The binder, a nanobody, covers a patch of helices and connecting loops on a TetR/AcrR family transcriptional regulator from Rathayibacter, where aromatic and small polar side chains lie beside several arginines. All structures and binding outcomes here are computed rather than measured.

Target sequence: MNDSETTFRTPPTQERAQQTVDRMLDATRVLLLENRGAWPTTAAVAQRAGVSIGILYRYFRGQRDLVTTSRREDPVAVAHTALVRAAGMAASAPASDQRSKRQAVAALNDFIAALADEPDAVRSAELYE

Starting nanobody: EVQLVESGGGLVQPGGSLRLSCAASGVTSSDSNMGWFRQAPGKGREFVATHESIGGGRRTNYADSVKGRFTISRDNAGNSVYLQMNSLRAEDTAVYYCLFEDVSSPSTPDQGEYWGQGTQVTVSS

Predicted structure:
């Protein structure tokens, strides 16, 4: 039996395909936490998500695709990226530039708020040392 | 910037063998994956084989259609990847593309995916 429903990249219904993609993204996020930020292998993601390696590669090109997509849809990761950017801008700005400092403080508050909503906030924060 | 050069394609009879090579230059990352995808005429690009090298670990993955016939390998420095293709069939005819993924810096939002220009493999009697 073919792991795809036909010979190549048969499109399932949008809902079924999204559920399969979501399982792999969730598995990636869990494995990142378990591995303290080290990227999981595609085999580990497939096993955790309950899909074959062939199904994984139907939707993703590899580890980088999995990790970057999982973070793009993760509010903690999004807030952290914004914080790093804002803090860098504030650090290189003139001392008189209060706007860049306020933006960095706002980004910090957003990151803290996103962490507060995370079920395992302490472990998640360790990914962003 | 990473640049990839594929070689080793050609015309071969069914049952024959070919060995593809892909050399990466400009590599600055400590962890990377390399692999092969292929595209037959009129079809989308499909996965063939990958070699994942992260944290000192190594893992290979194969599409079901090539298991037992194709072997991916990588040099010690990890800058070149090879695909030994045995027992070739007509359905293996495709342009084969090398992929390089930089997996060393998960916090940086930069481009870390690179593709070669492709090398043609034709299996015909």

Numbering is sequential along each chain, with no antibody scheme. The binder's framework and CDR2 meet target Thr41, Thr42, Ala43, Ile53 and Tyr57, while Asn33 in CDR1 hydrogen-bonds to target Gln63. CDR3 lies along target Arg61 through Arg64 and reaches Trp39 and Arg71. Each variant is compared with the parent sequence, meaning the best design so far.

## Variant 1: Gly112

With aspartate in place of Gly112 in CDR3, predicted affinity decreases. The glycine only grazes target Arg64. An acid might seem a good partner for that arginine, but the variant has no reliable pose in which to check the pairing.

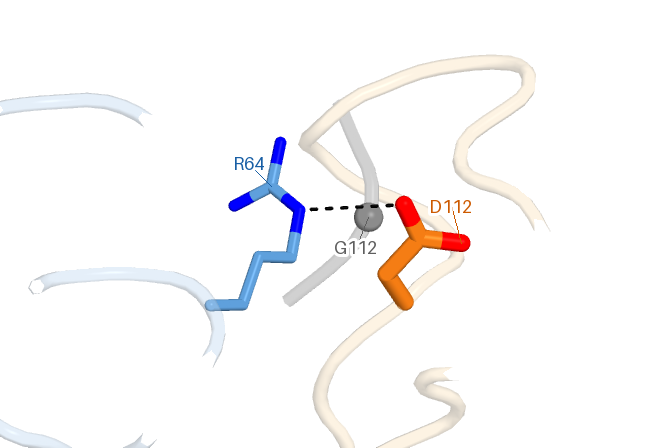
Aspartate (orange) in place of Gly112 (gray), with target Arg64 (blue). Here and below, any dashes link polar atoms that lie close in one sampled model; some don't hold up in repeat predictions, and the text doesn't count them.

## Variant 2: Glu52, Gly112 and Glu113

Aspartate in place of both Glu52 (CDR2) and Glu113 (CDR3), plus tyrosine in place of Gly112, ranks worse. In the parent, Glu52 hydrogen-bonds to target Thr42 and Glu113 forms a salt bridge with target Arg61. Shorter acids may not reach, but the pose is uncertain and no single change can be blamed.

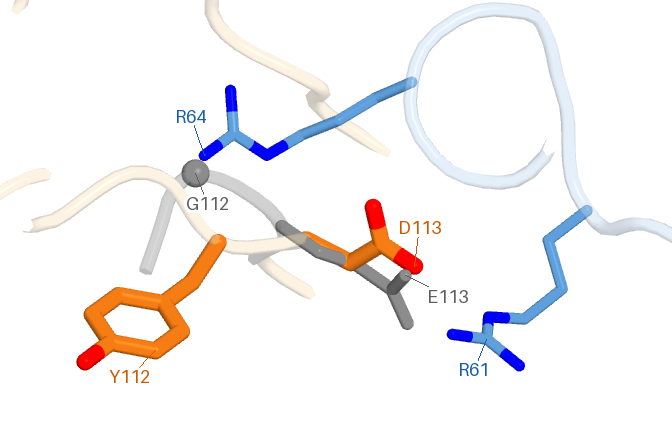
Aspartate in place of Glu113 and tyrosine in place of Gly112, overlaid on the parent pose with target Arg61 and Arg64.

## Variant 3: Asp110

Asparagine in place of Asp110 in CDR3 leaves predicted affinity about the same and is not kept. A marginal contact with target Arg64 fades, suggesting that this charge contributes little.

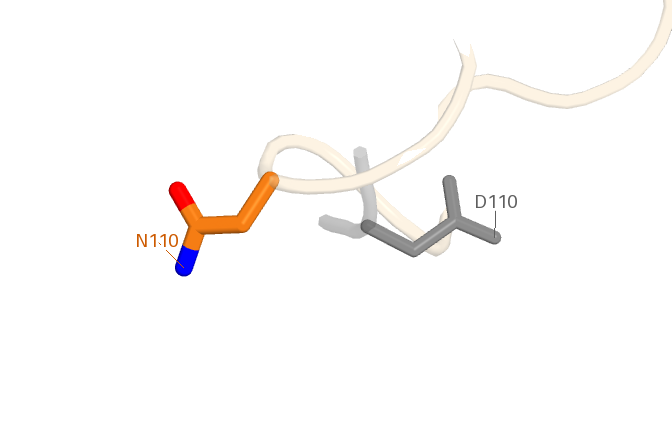
Asparagine in place of Asp110, with the parent overlaid on the new pose and no target residue close enough to draw.

## Variant 4: Glu52, Arg59 and Val103

Predicted affinity decreases with tyrosine in place of both Glu52 and Arg59 in CDR2 and threonine in place of Val103 in CDR3. The original residues meet target Thr41 and Thr42, Ala43, and Trp39 and Gln63, respectively. With all these sites altered and no dependable pose, the cause stays open.

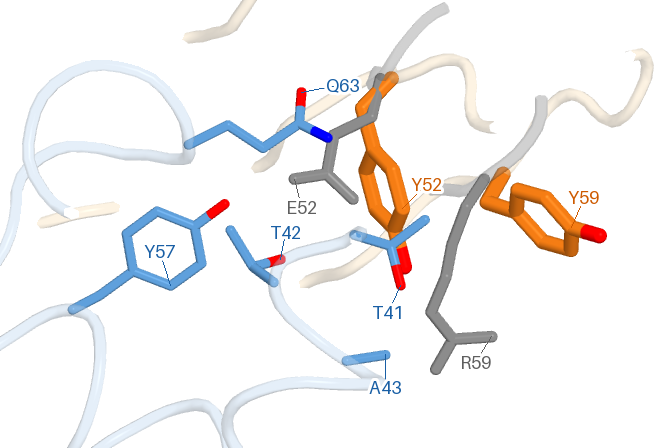
Tyrosines in place of Glu52 and Arg59, overlaid on the parent pose near target Thr41, Thr42 and Ala43.

## Variant 5: Glu52

Tyrosine in place of Glu52, alone, ranks far worse. The glutamate rests against target Thr41 and hydrogen-bonds to both the backbone and side chain of Thr42. The variant cannot be placed confidently, but a bulky phenol is unlikely to reproduce that carboxylate's geometry.

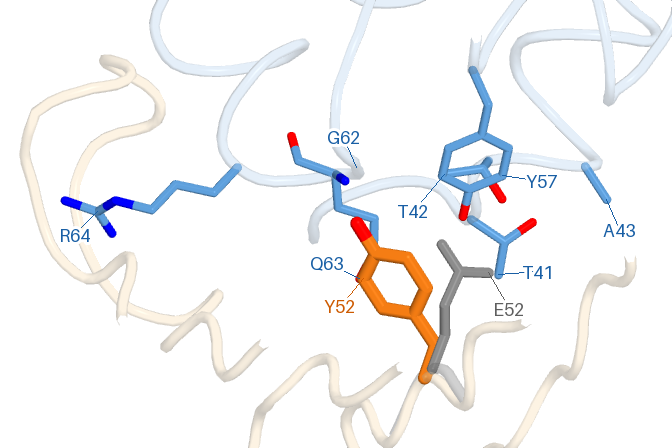
Tyrosine in place of Glu52, overlaid on the parent pose near target Thr41, Thr42 and Gln63.

## Variant 6: Glu101

Proline in place of Glu101 in CDR3 sharply decreases predicted affinity. Glu101 lies against target Gly62 and hydrogen-bonds to the Gln63 backbone. Proline has no polar side chain and restricts the loop, either of which could explain why no reliable pose emerges.

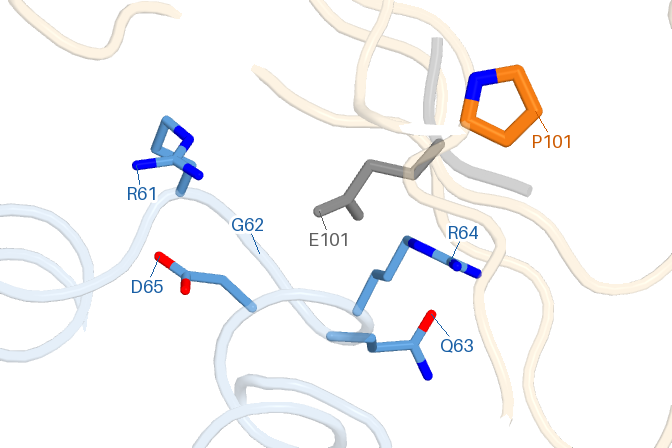
Proline in place of Glu101, overlaid on the parent pose with target Arg61 through Asp65.

## Variant 7: Glu101

With phenylalanine in place of Glu101, the nanobody is predicted to bind far more weakly, and its pose is unresolved. Phenylalanine lacks proline's backbone restriction, so the likelier shared problem is losing an acceptor for the target's Gln63 backbone.

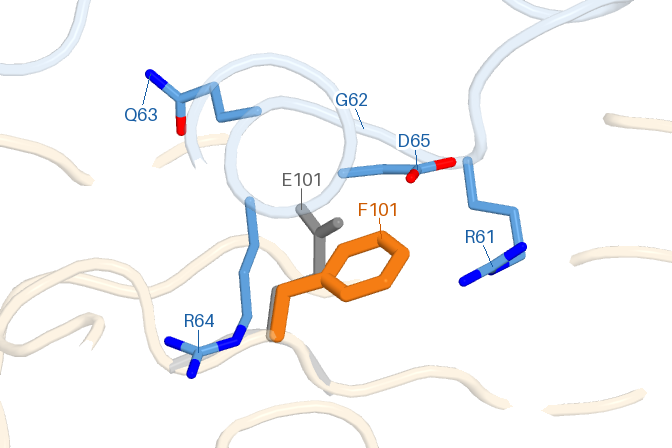
Phenylalanine in place of Glu101, overlaid on the parent pose with target Arg61 through Asp65.

## Variant 8: Glu52

Arginine in place of Glu52 ranks far worse, with no trustworthy pose. Arginine's side chain donates hydrogen bonds where glutamate's accepts them, so it probably cannot satisfy target Thr42 in the same way.

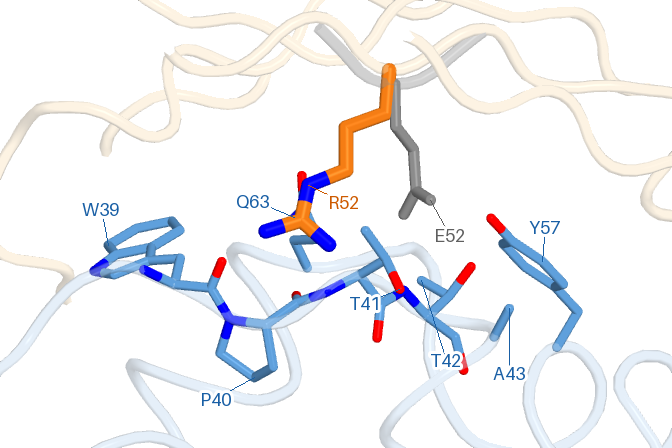
Arginine in place of Glu52, overlaid on the parent pose near target Trp39, Thr41 and Thr42.

## Variant 9: Glu101

Methionine in place of Glu101 decreases predicted affinity, though less than proline or phenylalanine. A flexible chain may fit beside target Gly62 more easily while still missing the bond to the Gln63 backbone, although the pose is too uncertain to confirm this.

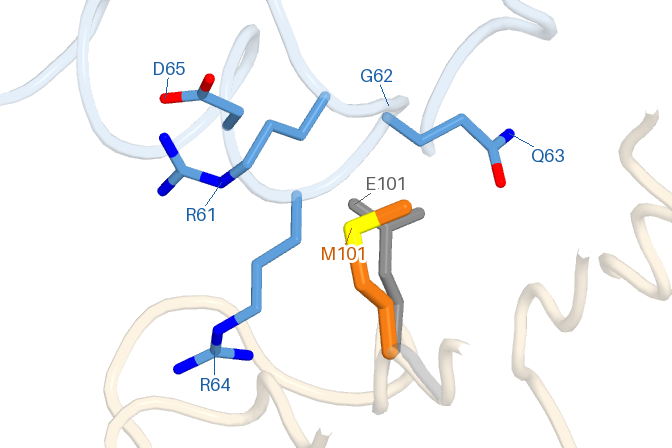
Methionine in place of Glu101, overlaid on the parent pose with target Arg61 through Asp65.

## Variant 10: Ser107

Threonine in place of Ser107 in CDR3 increases predicted affinity, and this variant becomes the parent sequence. Serine only brushes target Arg71 and threonine has no lasting target contact, so the contacts do not explain the gain. The branched side chain might influence the loop's shape.

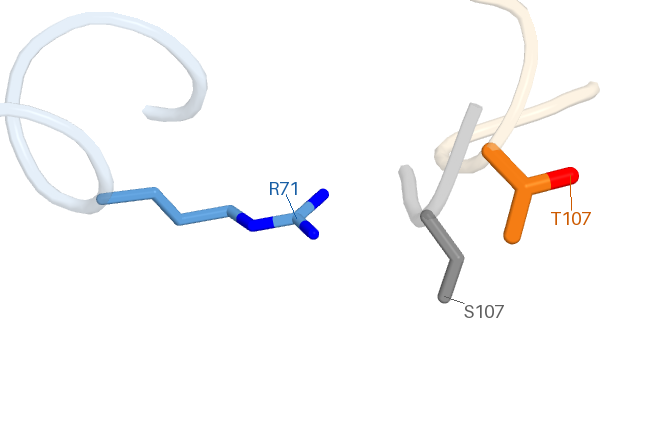
Threonine in place of Ser107, with target Arg71.

## Variant 11: Asp102

Asparagine in place of Asp102 in CDR3 ranks worse. This residue's backbone hydrogen bond moves from target Arg64 to Gln63. In the binder's framework, Asn61 loses its bond to target Thr42 and Phe37 leaves target Arg61, while binder Phe47 and Glu101 gain contact with target Ile53 and Gln63, respectively. Removing the charge appears to shift how the nanobody sits.

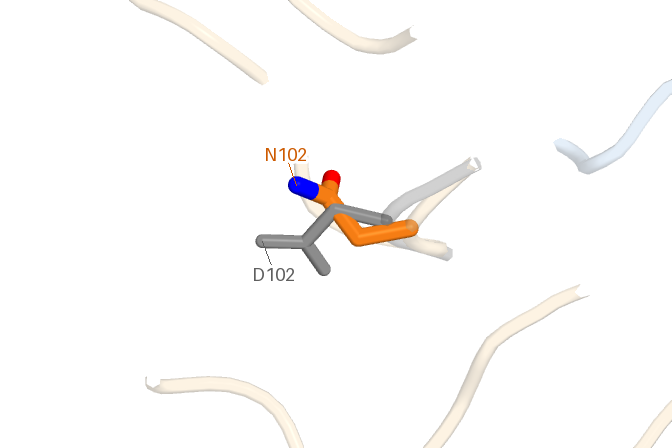
Asparagine in place of Asp102, with the parent overlaid on the new pose and no target residue close enough to draw.

## Variant 12: Arg59

With serine in place of Arg59, the nanobody is predicted to bind more tightly, and the change is carried forward. Contact with target Ala43 dwindles and binder Val103 loses target Gln63, so the contacts offer no explanation. Shedding a flexible, positive side chain may help against an arginine-rich target.

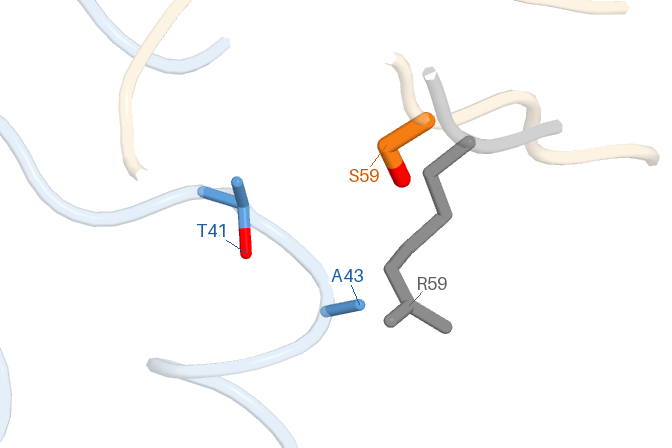
Serine in place of Arg59, with target Thr41 and Ala43.

## Variant 13: Leu99

Glutamate in place of Leu99 in CDR3 ranks about the same and is not kept. Both side chains only skim target Arg61, and binder Phe37 loses its contact with that arginine. Despite the opposite charges, no salt bridge appears.

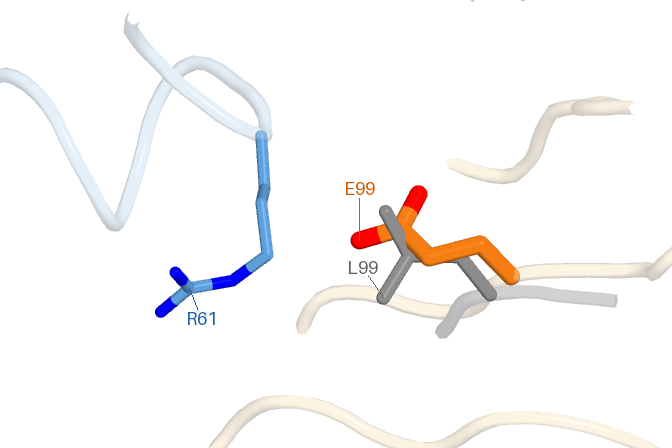
Glutamate in place of Leu99, with target Arg61.

## Variant 14: Gly55, Ser59 and Glu113

Combining proline in place of Gly55 (CDR2), histidine in place of Ser59 and arginine in place of Glu113 greatly decreases predicted affinity. Position 55 stays clear of the target, and His59 rests on target Ala43. Arg113 meets target Arg64 and pairs with Asp65, but puts a like charge beside target Arg61, where there was a salt bridge. Target Gln63 gains contacts with binder Asn33, Glu52 and Val103, while binder Asn61 loses its bond to target Thr42. Repulsion is a plausible cause, though no change is isolated.

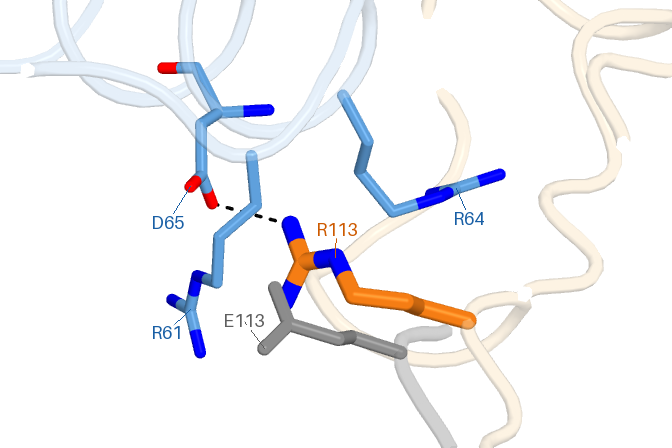
Arginine in place of Glu113, with target Arg61, Arg64 and Asp65.

## Variant 15: Val103

Methionine in place of Val103 gives a variant predicted to bind more weakly. It keeps valine's contact with target Trp39 and adds Gln63 and Arg64, and the backbone of binder Ser105 gains a hydrogen bond to Arg64. These additions do not explain the loss; perhaps compact valine supports the loop better.

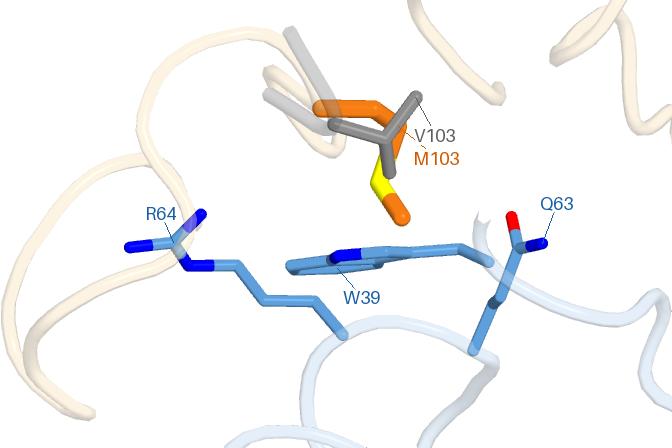
Methionine in place of Val103, with target Trp39, Gln63 and Arg64.

## Variant 16: Ile54, Ser59 and Leu99

With threonine in place of Ile54 (CDR2) and tyrosine in place of both Ser59 and Leu99, predicted affinity increases, and all three changes are kept. Glancing contacts become close ones: Thr54 with target Gln63, Tyr59 with target Thr41, and Tyr99 with target Arg61. Binder Glu101 and Val103 also settle against Gln63, and binder Thr107 hydrogen-bonds to target Arg64. Tyrosine's broad ring generally suits an arginine neighbour, but the credit belongs to the set.

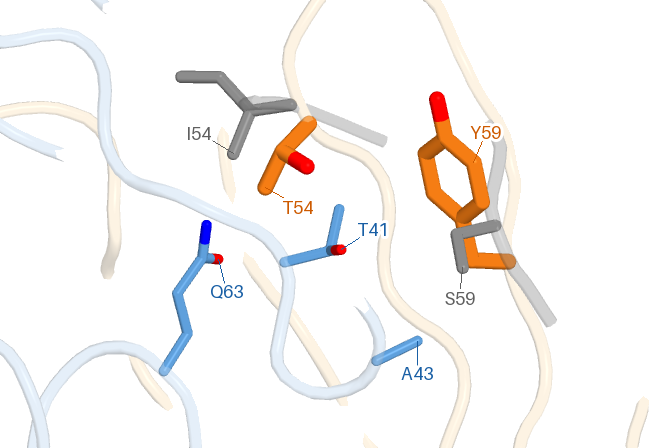
Threonine in place of Ile54 and tyrosine in place of Ser59, with target Thr41, Ala43 and Gln63.

## What the predictions favor

Variant 16 is the best design overall, carrying Thr54, Tyr59, Tyr99 and Thr107. It ranks far better than the start, and its interface is modelled with moderate confidence.

Final sequence: EVQLVESGGGLVQPGGSLRLSCAASGVTSSDSNMGWFRQAPGKGREFVATHESTGGGRYTNYADSVKGRFTISRDNAGNSVYLQMNSLRAEDTAVYYCYFEDVSSPTTPDQGEYWGQGTQVTVSS

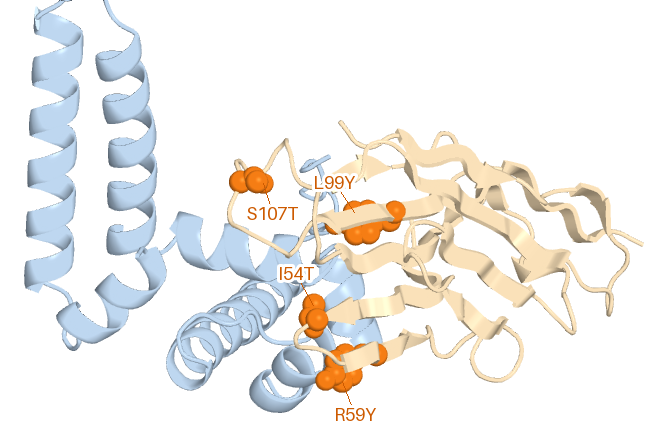
The final complex, with the target pale blue, the binder pale orange and side chains that differ from the start as orange spheres.

Above all, the predictions favor glutamate at binder positions 52 and 101, apparently because it accepts hydrogen bonds from the target backbone at Thr42 and at Gln63 and Arg64. They also favor Asp102 and a compact Val103 against target Trp39. Glu113 opposite target Arg61 looks worth keeping, although it is only ever changed in combinations.

Around these, binder Phe37, Phe47 and Thr50 cover target Tyr57, while binder Asn33 and Asn61 hydrogen-bond to target Gln63 and Thr42; none of these binder positions is varied. The gains come with neutral, hydroxyl-bearing side chains: Thr107, Ser59, and then Thr54, Tyr59 and Tyr99 together.

The predictions argue against aromatic or positive residues at binder position 52, nonpolar ones at 101, aspartate at 112 and probably positive charge facing target Arg61. Neither an acid placed near an arginine nor a longer side chain with extra contacts reliably increases predicted affinity.